User: The target is a DUF3368 domain-containing protein from Nostoc. Its site sets greasy side chains among lysines and arginines, so a binder must cover oily surface without leaving charge unanswered. Here are the starting sequences.
Target: MQIVLNSSPLIFLAKLSYLNQFIEYPDDFYIPQSVAEEISAKSDPASQTIQTLINTGKLQVRTSSLKTLLNSLNQRLGKGESEAIALGIELNADYILLDDSTARREAKRLGLSIKGTLAVIKKL
Starting binder: MTEEEIEERIFEILYKIIGLSEEKPKKILNVAEESIELEESKDGGYIITLGEFKLFLDEDDEF

The predicted pose of the binder on its target:
């Protein structure tokens, strides 16, 4: 499957030490460029784990070209959430990992499949 | 409610309603080094705040 992750689920899974287990699934995992930049600004152990997964190619960094959609979403959502939704559309993602209630509603309105962090934790 | 009472309520939700294995609710709660909060969402679900993280719980969410 193709899966897009926003920063909050990514960081939370890393803090729980579940992120490595999750990315061992035979799926393709993507994060927005803005999420990667957010992670690079931090130095805690969770951020270091995520950076290692980026550097080894297990987390694939992507930038969305859907500028009009991004501008519209950024009026109500954080930059990482907007880019995750836009990437979900561009990549035909099987689902987007989102925890913010507003971001989840917007993604559903756009016909996207979403899952929360607790759903991932339950499957692991 | 006291912080301990809130924590036990969240554990109950994660364990009984969400159905996480026993160790997983404890690990989730241990991430909350700061404040914890529990709110009922406008749609009848739960919003769990664990420091800087907010988790949205809606029993209609599929997995």
């Amino acid at each position: 499957m193709q899966i897009v992750l926003n920063s909050s689920p990514l960081i939370f899974l890393a803090k729980l030490s579940y992120l490595n287990q999750f990315i061992e699934y035979p799926d393709d995992f993507y994060i927005p460029q803005s999420v990667a930049e957010e992670i690079s600004a931090k130095s805690d152990p969770a951020s270091q784990t995520i950076q290692t997964l980026i550097n080894t190619g297990k987390l694939q960094v992507r930038t969305s070209s859907l500028k009009t959609l991004l501008n519209s979403l950024n009026q109500r959502l954080g930059k990482g959430e907007s880019e995750a939704i836009a990437l979900g559309i561009e990549l035909n993602a099987d689902y987007i990992l989102l925890d913010d209630s507003t971001a989840r509603r917007e993604a559903k309105r756009l016909g996207l499949s979403i899952k929360g962090t607790l759903a991932v934790i339950k499957k692991l | 409610m006291t912080e301990e009472e809130i924590e036990e309520r969240i554990f109950e939700i994660l364990y009984k309603i969400i159905g996480l294995s026993e160790e997983k609710p404890k690990k989730i709660l241990n991430v909350a080094e700061e404040s914890i909060e529990l709110e009922e969402s406008k749609d009848g679900g739960y919003i769990i705040t664990l420091g800087e993280f907010k988790l949205f719980l809606d029993e209609d969410d599929e997995f």
How does this 63-residue minibinder meet the problem?

Advisor: Its second helix and third strand cover the greasy part: Ile28, Val31, Leu50 and Phe53 all pack on the target's Phe12. Near the end of the chain, Asp61 forms a salt bridge with the target's Arg104 and Lys108. The structures and outcomes discussed here all come from a structure prediction model, not from measurements, so whether any design really binds is unknown.

User: Tell me whether I18F and L55F, in the first helix and third strand, affect how the binder binds the target.

Advisor: They don't appear to: predicted binding is about the same, and the starting design remains the best design so far. Ile18 makes a backbone hydrogen bond to the target's Lys122; Phe18 instead packs on Ile121 and Lys122. Phe55 keeps Leu55's packing on Phe12 and Leu118 and adds Asp99 and Thr117. However, the binder's Leu14 and Leu20 lose their packing, which probably offsets the added aromatic surface.

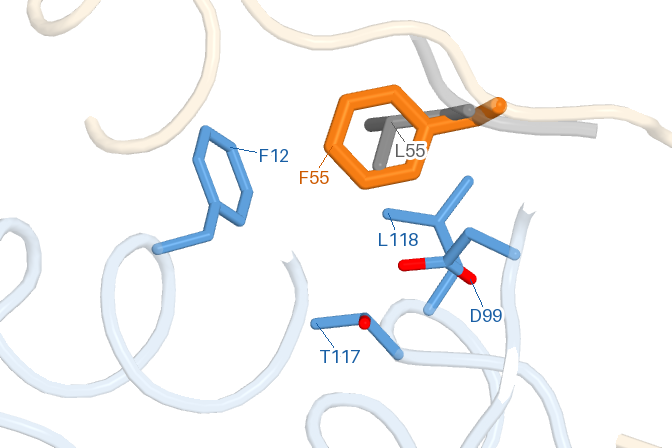
L55F beside the target's Phe12, Asp99, Thr117 and Leu118, with the old side chain gray, the new one orange and the target blue. In every panel, a dashed line is a polar contact in that particular model; a bond that most other predictions lack is treated as absent in the text.

User: Is binding to the target preserved, improved or reduced following L14H and F56H?

Advisor: Reduced, and by a large margin in the predictions, so the starting design stays. Leu14, in the first helix, packs on the target's Leu118, while Phe56, in the third strand, packs on Ser101 and Arg104. The model finds no reliable placement for the variant, so its new contacts can't be read. Histidine is more polar than leucine and probably suits Leu118 less well, but the two mutations can't be separated.

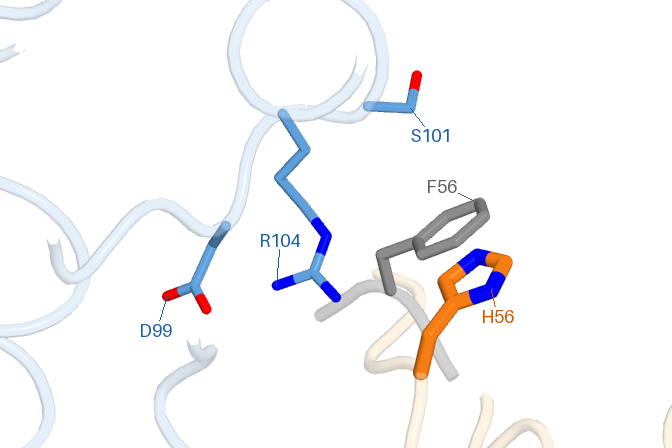
F56H near the target's Asp99, Ser101 and Arg104.

User: Could I28L with F56Y give the binder a tighter hold on the target?

Advisor: No, the hold is predicted to stay similar, and the starting design is kept. In the second helix, Leu28 packs on the target's Phe12, Leu16 and Ile121, just as Ile28 does. Tyr56 still packs on Arg104, and its side chain now hydrogen-bonds to the backbone of Asp99 and Ser101. Elsewhere, the binder's Leu14, Ile18 and Leu50 each lose a contact, which may cancel the gain.

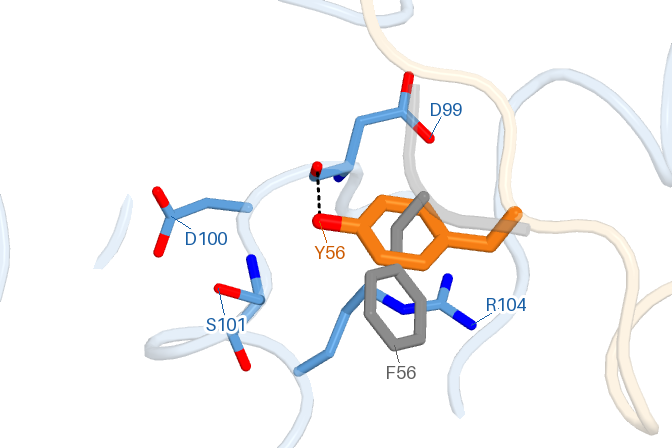
F56Y near the target's Asp99, Asp100, Ser101 and Arg104.

User: Does combining E23H with L55M weaken the interaction between the binder and the target?

Advisor: Yes, the model expects a much weaker interaction, so the starting design stays. Glu23, at the start of the second helix, has no steady target contact. Leu55 packs on the target's Phe12 and Leu118. Methionine is also greasy, so the old contacts don't explain so large a drop, and the variant has no dependable pose to consult.

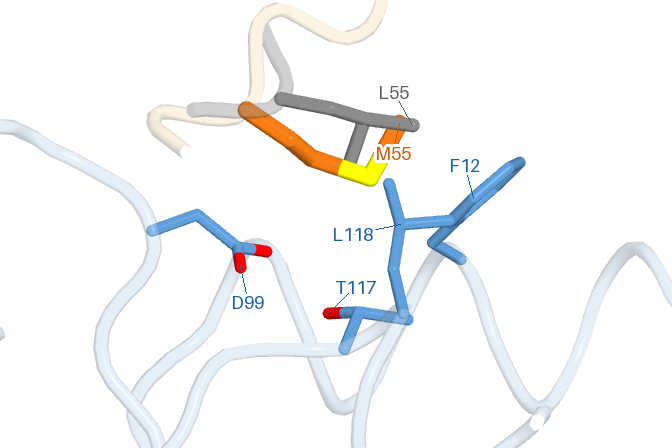
L55M near the target's Phe12, Asp99, Thr117 and Leu118.

User: Do E23M and F63K make this binder stickier to the target?

Advisor: No, it is predicted to be far less sticky, and the starting design is retained. Phe63, the binder's last residue, packs on the target's Lys115, Ala119, Val120 and Lys123. Lysine would bring positive charge towards two target lysines, so repulsion is a likely factor. E23M changes too, though, and the variant's pose is unresolved.

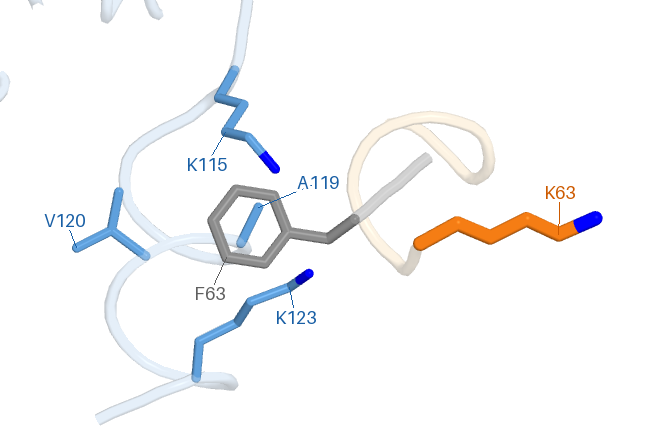
F63K near the target's Lys115, Ala119, Val120 and Lys123.

User: Will the target be bound less tightly after L14Y and E23Y?

Advisor: Yes, much less tightly according to the predictions, so the starting design still leads. Leu14 loses its place as a compact greasy contact for the target's Leu118; tyrosine is bulkier and more polar, which may not suit that spot. Glu23 had no steady contact to lose. The model can't place this variant with confidence, and the pair leaves the cause open.

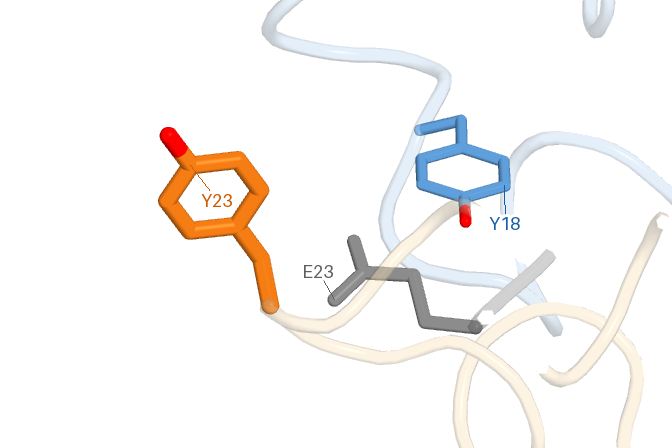
E23Y near the target's Tyr18, with the variant laid onto the earlier design's pose.

User: Tell me whether K54Q and F56Y, both in the third strand, affect how the binder binds the target.

Advisor: They seem to: predicted binding improves, and both mutations carry forward in the new best design so far. Lys54 only brushes the target's Asp99, whereas Gln54's side chain hydrogen-bonds to the backbone of Ser101. Tyr56 keeps Phe56's packing on Ser101 and Arg104. The binder's Leu55 also gains Thr117, and Asp61 gains a backbone hydrogen bond to Lys115. The new polar contact at 54 plausibly helps, though F56Y isn't ruled out.

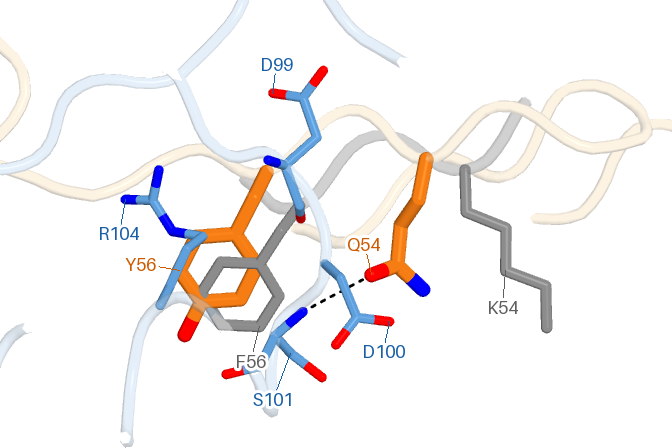
K54Q and F56Y near the target's Asp99, Asp100, Ser101 and Arg104.

User: Starting from that design, is binding preserved, improved or reduced following E62T and F63L?

Advisor: Reduced, plainly, in the predictions; the K54Q, F56Y design stays the best. Glu62 makes a salt bridge with the target's Lys122 and a backbone hydrogen bond to Lys115. Phe63 packs on Tyr95, Lys115, Ala119, Val120 and Lys123. Neither Thr62 nor Leu63 keeps a steady contact, and Asp61 loses its hold on Lys115. Threonine has no charge to pair with Lys122, a likely part of the loss.

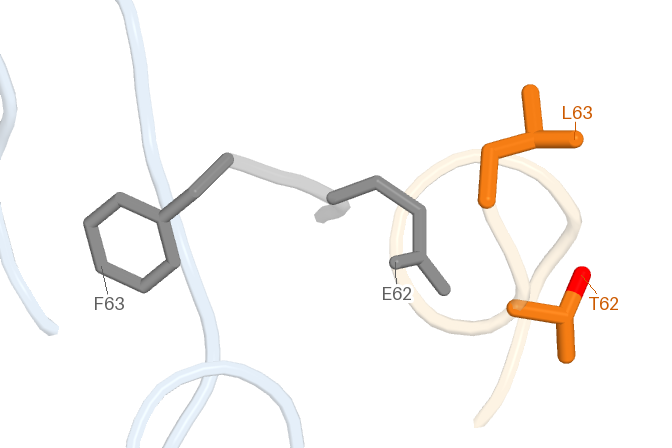
E62T and F63L, with the old binder laid onto the new pose and no target residue close enough to be drawn.

User: Could K24E and K27S, in the second helix, give the binder a tighter hold on the target?

Advisor: No, a much looser hold is predicted, and the best design so far is unchanged. Both lysines use their side chains to hydrogen-bond to target backbone, Lys24 at Ile121 and Lys27 at Leu16. Lys27 also packs on Leu16 and Tyr18. Serine is much shorter and probably can't replace that reach. The model offers no trustworthy pose, and the two changes aren't separated.

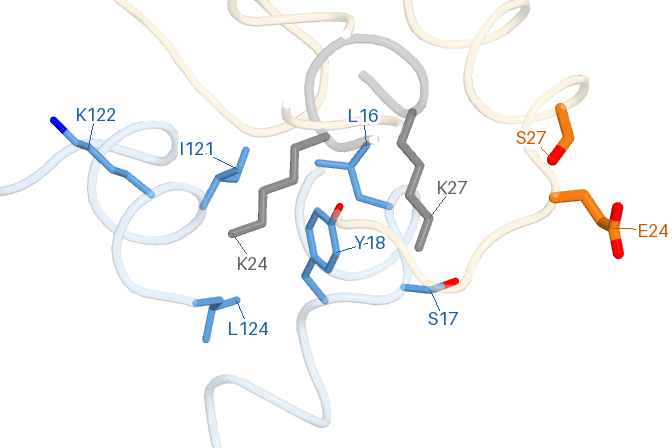
K24E and K27S near the target's Leu16, Ser17, Tyr18, Ile121, Lys122 and Leu124, with the variant laid onto the earlier design's pose.

User: Does L14Y with F53H weaken the interaction between the binder and the target?

Advisor: Yes, it is predicted to weaken it greatly, so the best design so far stands. Phe53, in the third strand, packs on the target's Ile11, Phe12 and Lys15, while Leu14 packs on Leu118. Histidine is more polar than phenylalanine and likely a poorer cover for that greasy patch. L14Y may contribute as well, and no clear pose emerges.

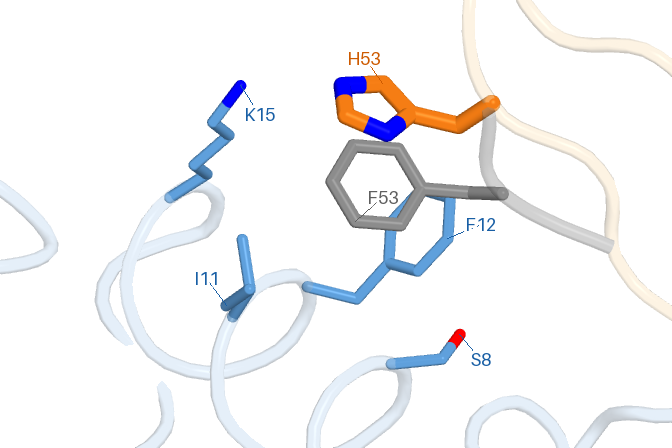
F53H near the target's Ser8, Ile11, Phe12 and Lys15.

User: Do E23R and D60L make this binder stickier to the target?

Advisor: No, far less sticky in the predictions, and neither mutation is kept. Glu23 only grazes the target's Tyr18, and Asp60, in the closing loop, lies just within reach of Lys108, Ile114 and Lys115. Such light contacts don't explain so large a loss, and the variant's own position is uncertain.

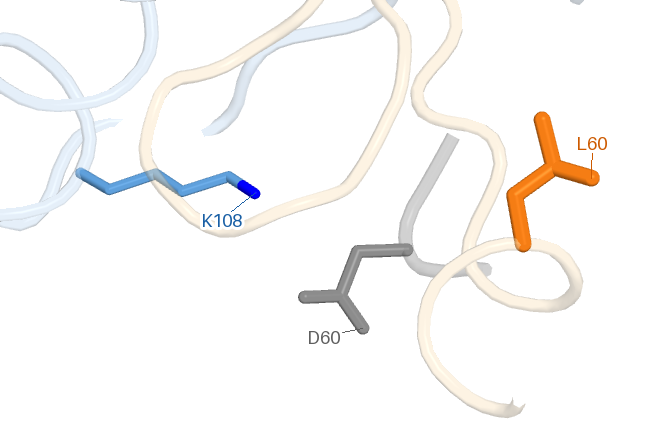
D60L near the target's Lys108, with the variant laid onto the earlier design's pose.

User: Will the target be bound less tightly after I36V and D60K?

Advisor: No, about equally tightly by prediction, so the K54Q, F56Y design remains the best. Residue 36, in the first strand, has no steady contact before or after, and Lys60 has none either. Phe63 gains packing on the target's Leu118 and Lys122, but Asp61 loses its salt bridge with Arg104 and its contacts with Lys115. These shifts may balance out.

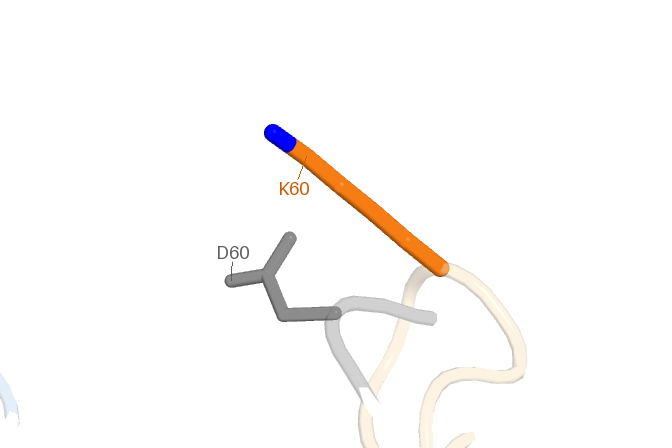
D60K, with the old binder laid onto the new pose and no target residue close enough to be drawn.

User: Tell me whether E7R and I18Y, both in the first helix, affect how the binder binds the target.

Advisor: They seem to: predicted binding improves by a large margin, and both join K54Q and F56Y in the new best design so far. Tyr18 keeps Ile18's backbone hydrogen bond to the target's Lys122, packs on Leu118 and Lys122, and adds a side-chain hydrogen bond to the backbone of Ala119. Tyrosine's mix of aromatic surface and polar hydroxyl probably suits this spot. Residue 7 has no steady contact either way, but its share isn't isolated.

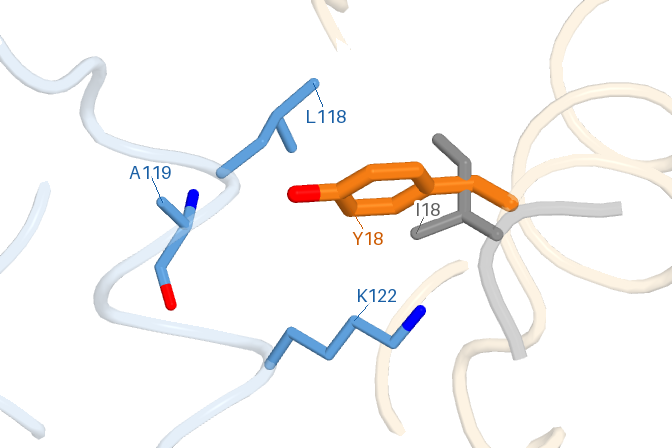
I18Y near the target's Leu118, Ala119 and Lys122.

User: Is binding to the target preserved, improved or reduced when D61E and F63L are added to that design?

Advisor: Improved, according to the predictions, and both are carried forward. Glu61 keeps Asp61's salt bridge with the target's Arg104, its packing on Lys115 and its side-chain hydrogen bond to the backbone of Gly116, though it gives up a backbone hydrogen bond to Lys115. Leu63 keeps all of Phe63's packing. Elsewhere, Asp43 gains a salt bridge with Arg105, while Asp58 loses its own with Arg104 and Lys108. Glutamate preserves the negative charge this basic surface seems to favor.

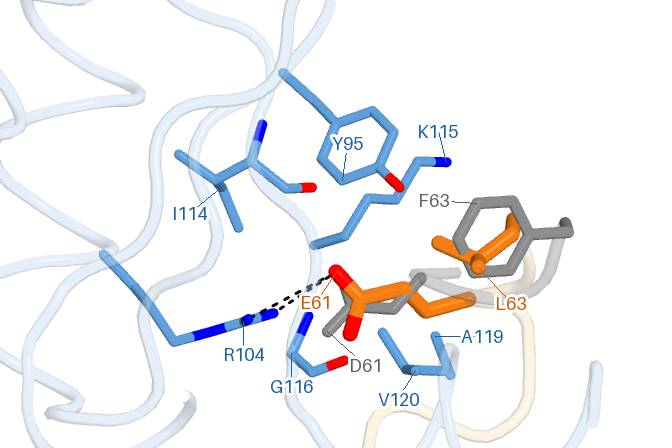
D61E and F63L near the target's Tyr95, Arg104, Ile114, Lys115, Gly116, Ala119 and Val120.

User: Could E39I and E40P, in the first strand, give the binder a tighter hold on the target?

Advisor: No, the hold is predicted to stay similar, so the best design so far is unchanged. Neither position has a steady target contact before or after. Gln54 does lose its hydrogen bond to the backbone of the target's Ser101, which hints that this bond isn't decisive by itself.

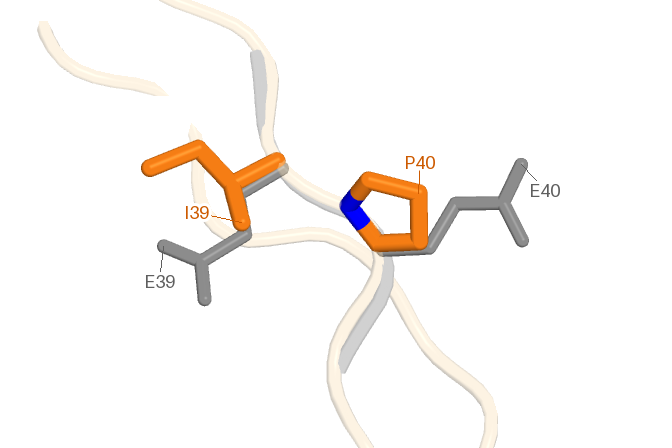
E39I and E40P, with no target residue close enough to be drawn.

User: Does E23F with S41E weaken the interaction between the binder and the target?

Advisor: Yes, the predicted interaction is much weaker, and the best design so far is kept. Neither Glu23 nor Ser41 has a steady target contact, and the model doesn't settle on a pose for the variant. The contacts therefore leave the drop unexplained.

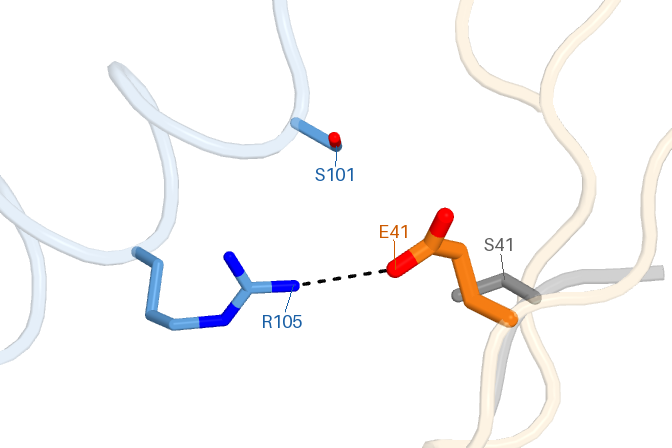
S41E near the target's Ser101 and Arg105.

User: Do K24Y and L63I make this binder stickier to the target?

Advisor: No, much less sticky by prediction, so neither is adopted. Tyr24 still packs on the target's Ile121 and adds Tyr18, but it loses Lys24's side-chain hydrogen bond to the backbone of Ile121. Ile63 keeps all of Leu63's packing. The lost hydrogen bond may matter, though it seems a small change for so large a drop.

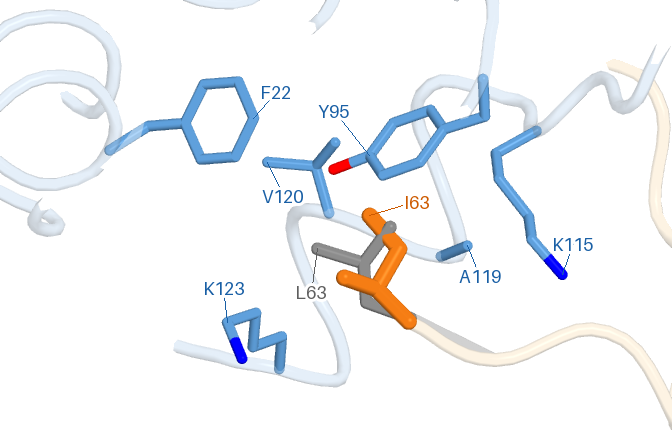
L63I near the target's Phe22, Tyr95, Lys115, Ala119, Val120 and Lys123.

User: Which design finishes as the best?

Advisor: The one carrying E7R, I18Y, K54Q, F56Y, D61E and F63L, which is predicted to bind far better than the starting design.
Final binder: MTEEEIRERIFEILYKIYGLSEEKPKKILNVAEESIELEESKDGGYIITLGEFQLYLDEDEEL

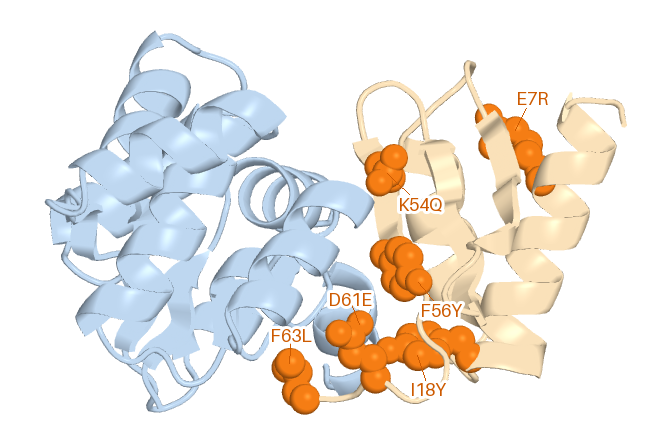
The whole final complex, with the target pale blue, the binder pale orange and the side chains that differ from the start shown as orange spheres.

User: What does this target want from a binder, then?

Advisor: The predictions favor greasy side chains over the target's Phe12 and Leu118: Leu14, Ile28, Val31, Leu50, Phe53, Leu55 and Leu57. Histidine or tyrosine at 14, and histidine at 53, appear only in designs that fall sharply. Position 55 tolerates phenylalanine.

Position 18 favors tyrosine, which pairs greasy packing with a hydrogen bond; phenylalanine there brings no overall gain. At 56, tyrosine is at least tolerated, and glutamine at 54 can add a polar contact.

Lys24 and Lys27 are best left alone, since each reaches target backbone and every design that changes them does much worse. Near the chain's end, acids at 61 and 62 answer the target's Arg104 and Lys122. Position 63 accepts phenylalanine or leucine, while lysine there is a poor bet beside the target's own lysines.

Glu23 deserves caution: every design that replaces it falls sharply, yet always with a second mutation and without a contact to explain it. Most of these mutations were tested in pairs, so the lessons about single positions remain tentative.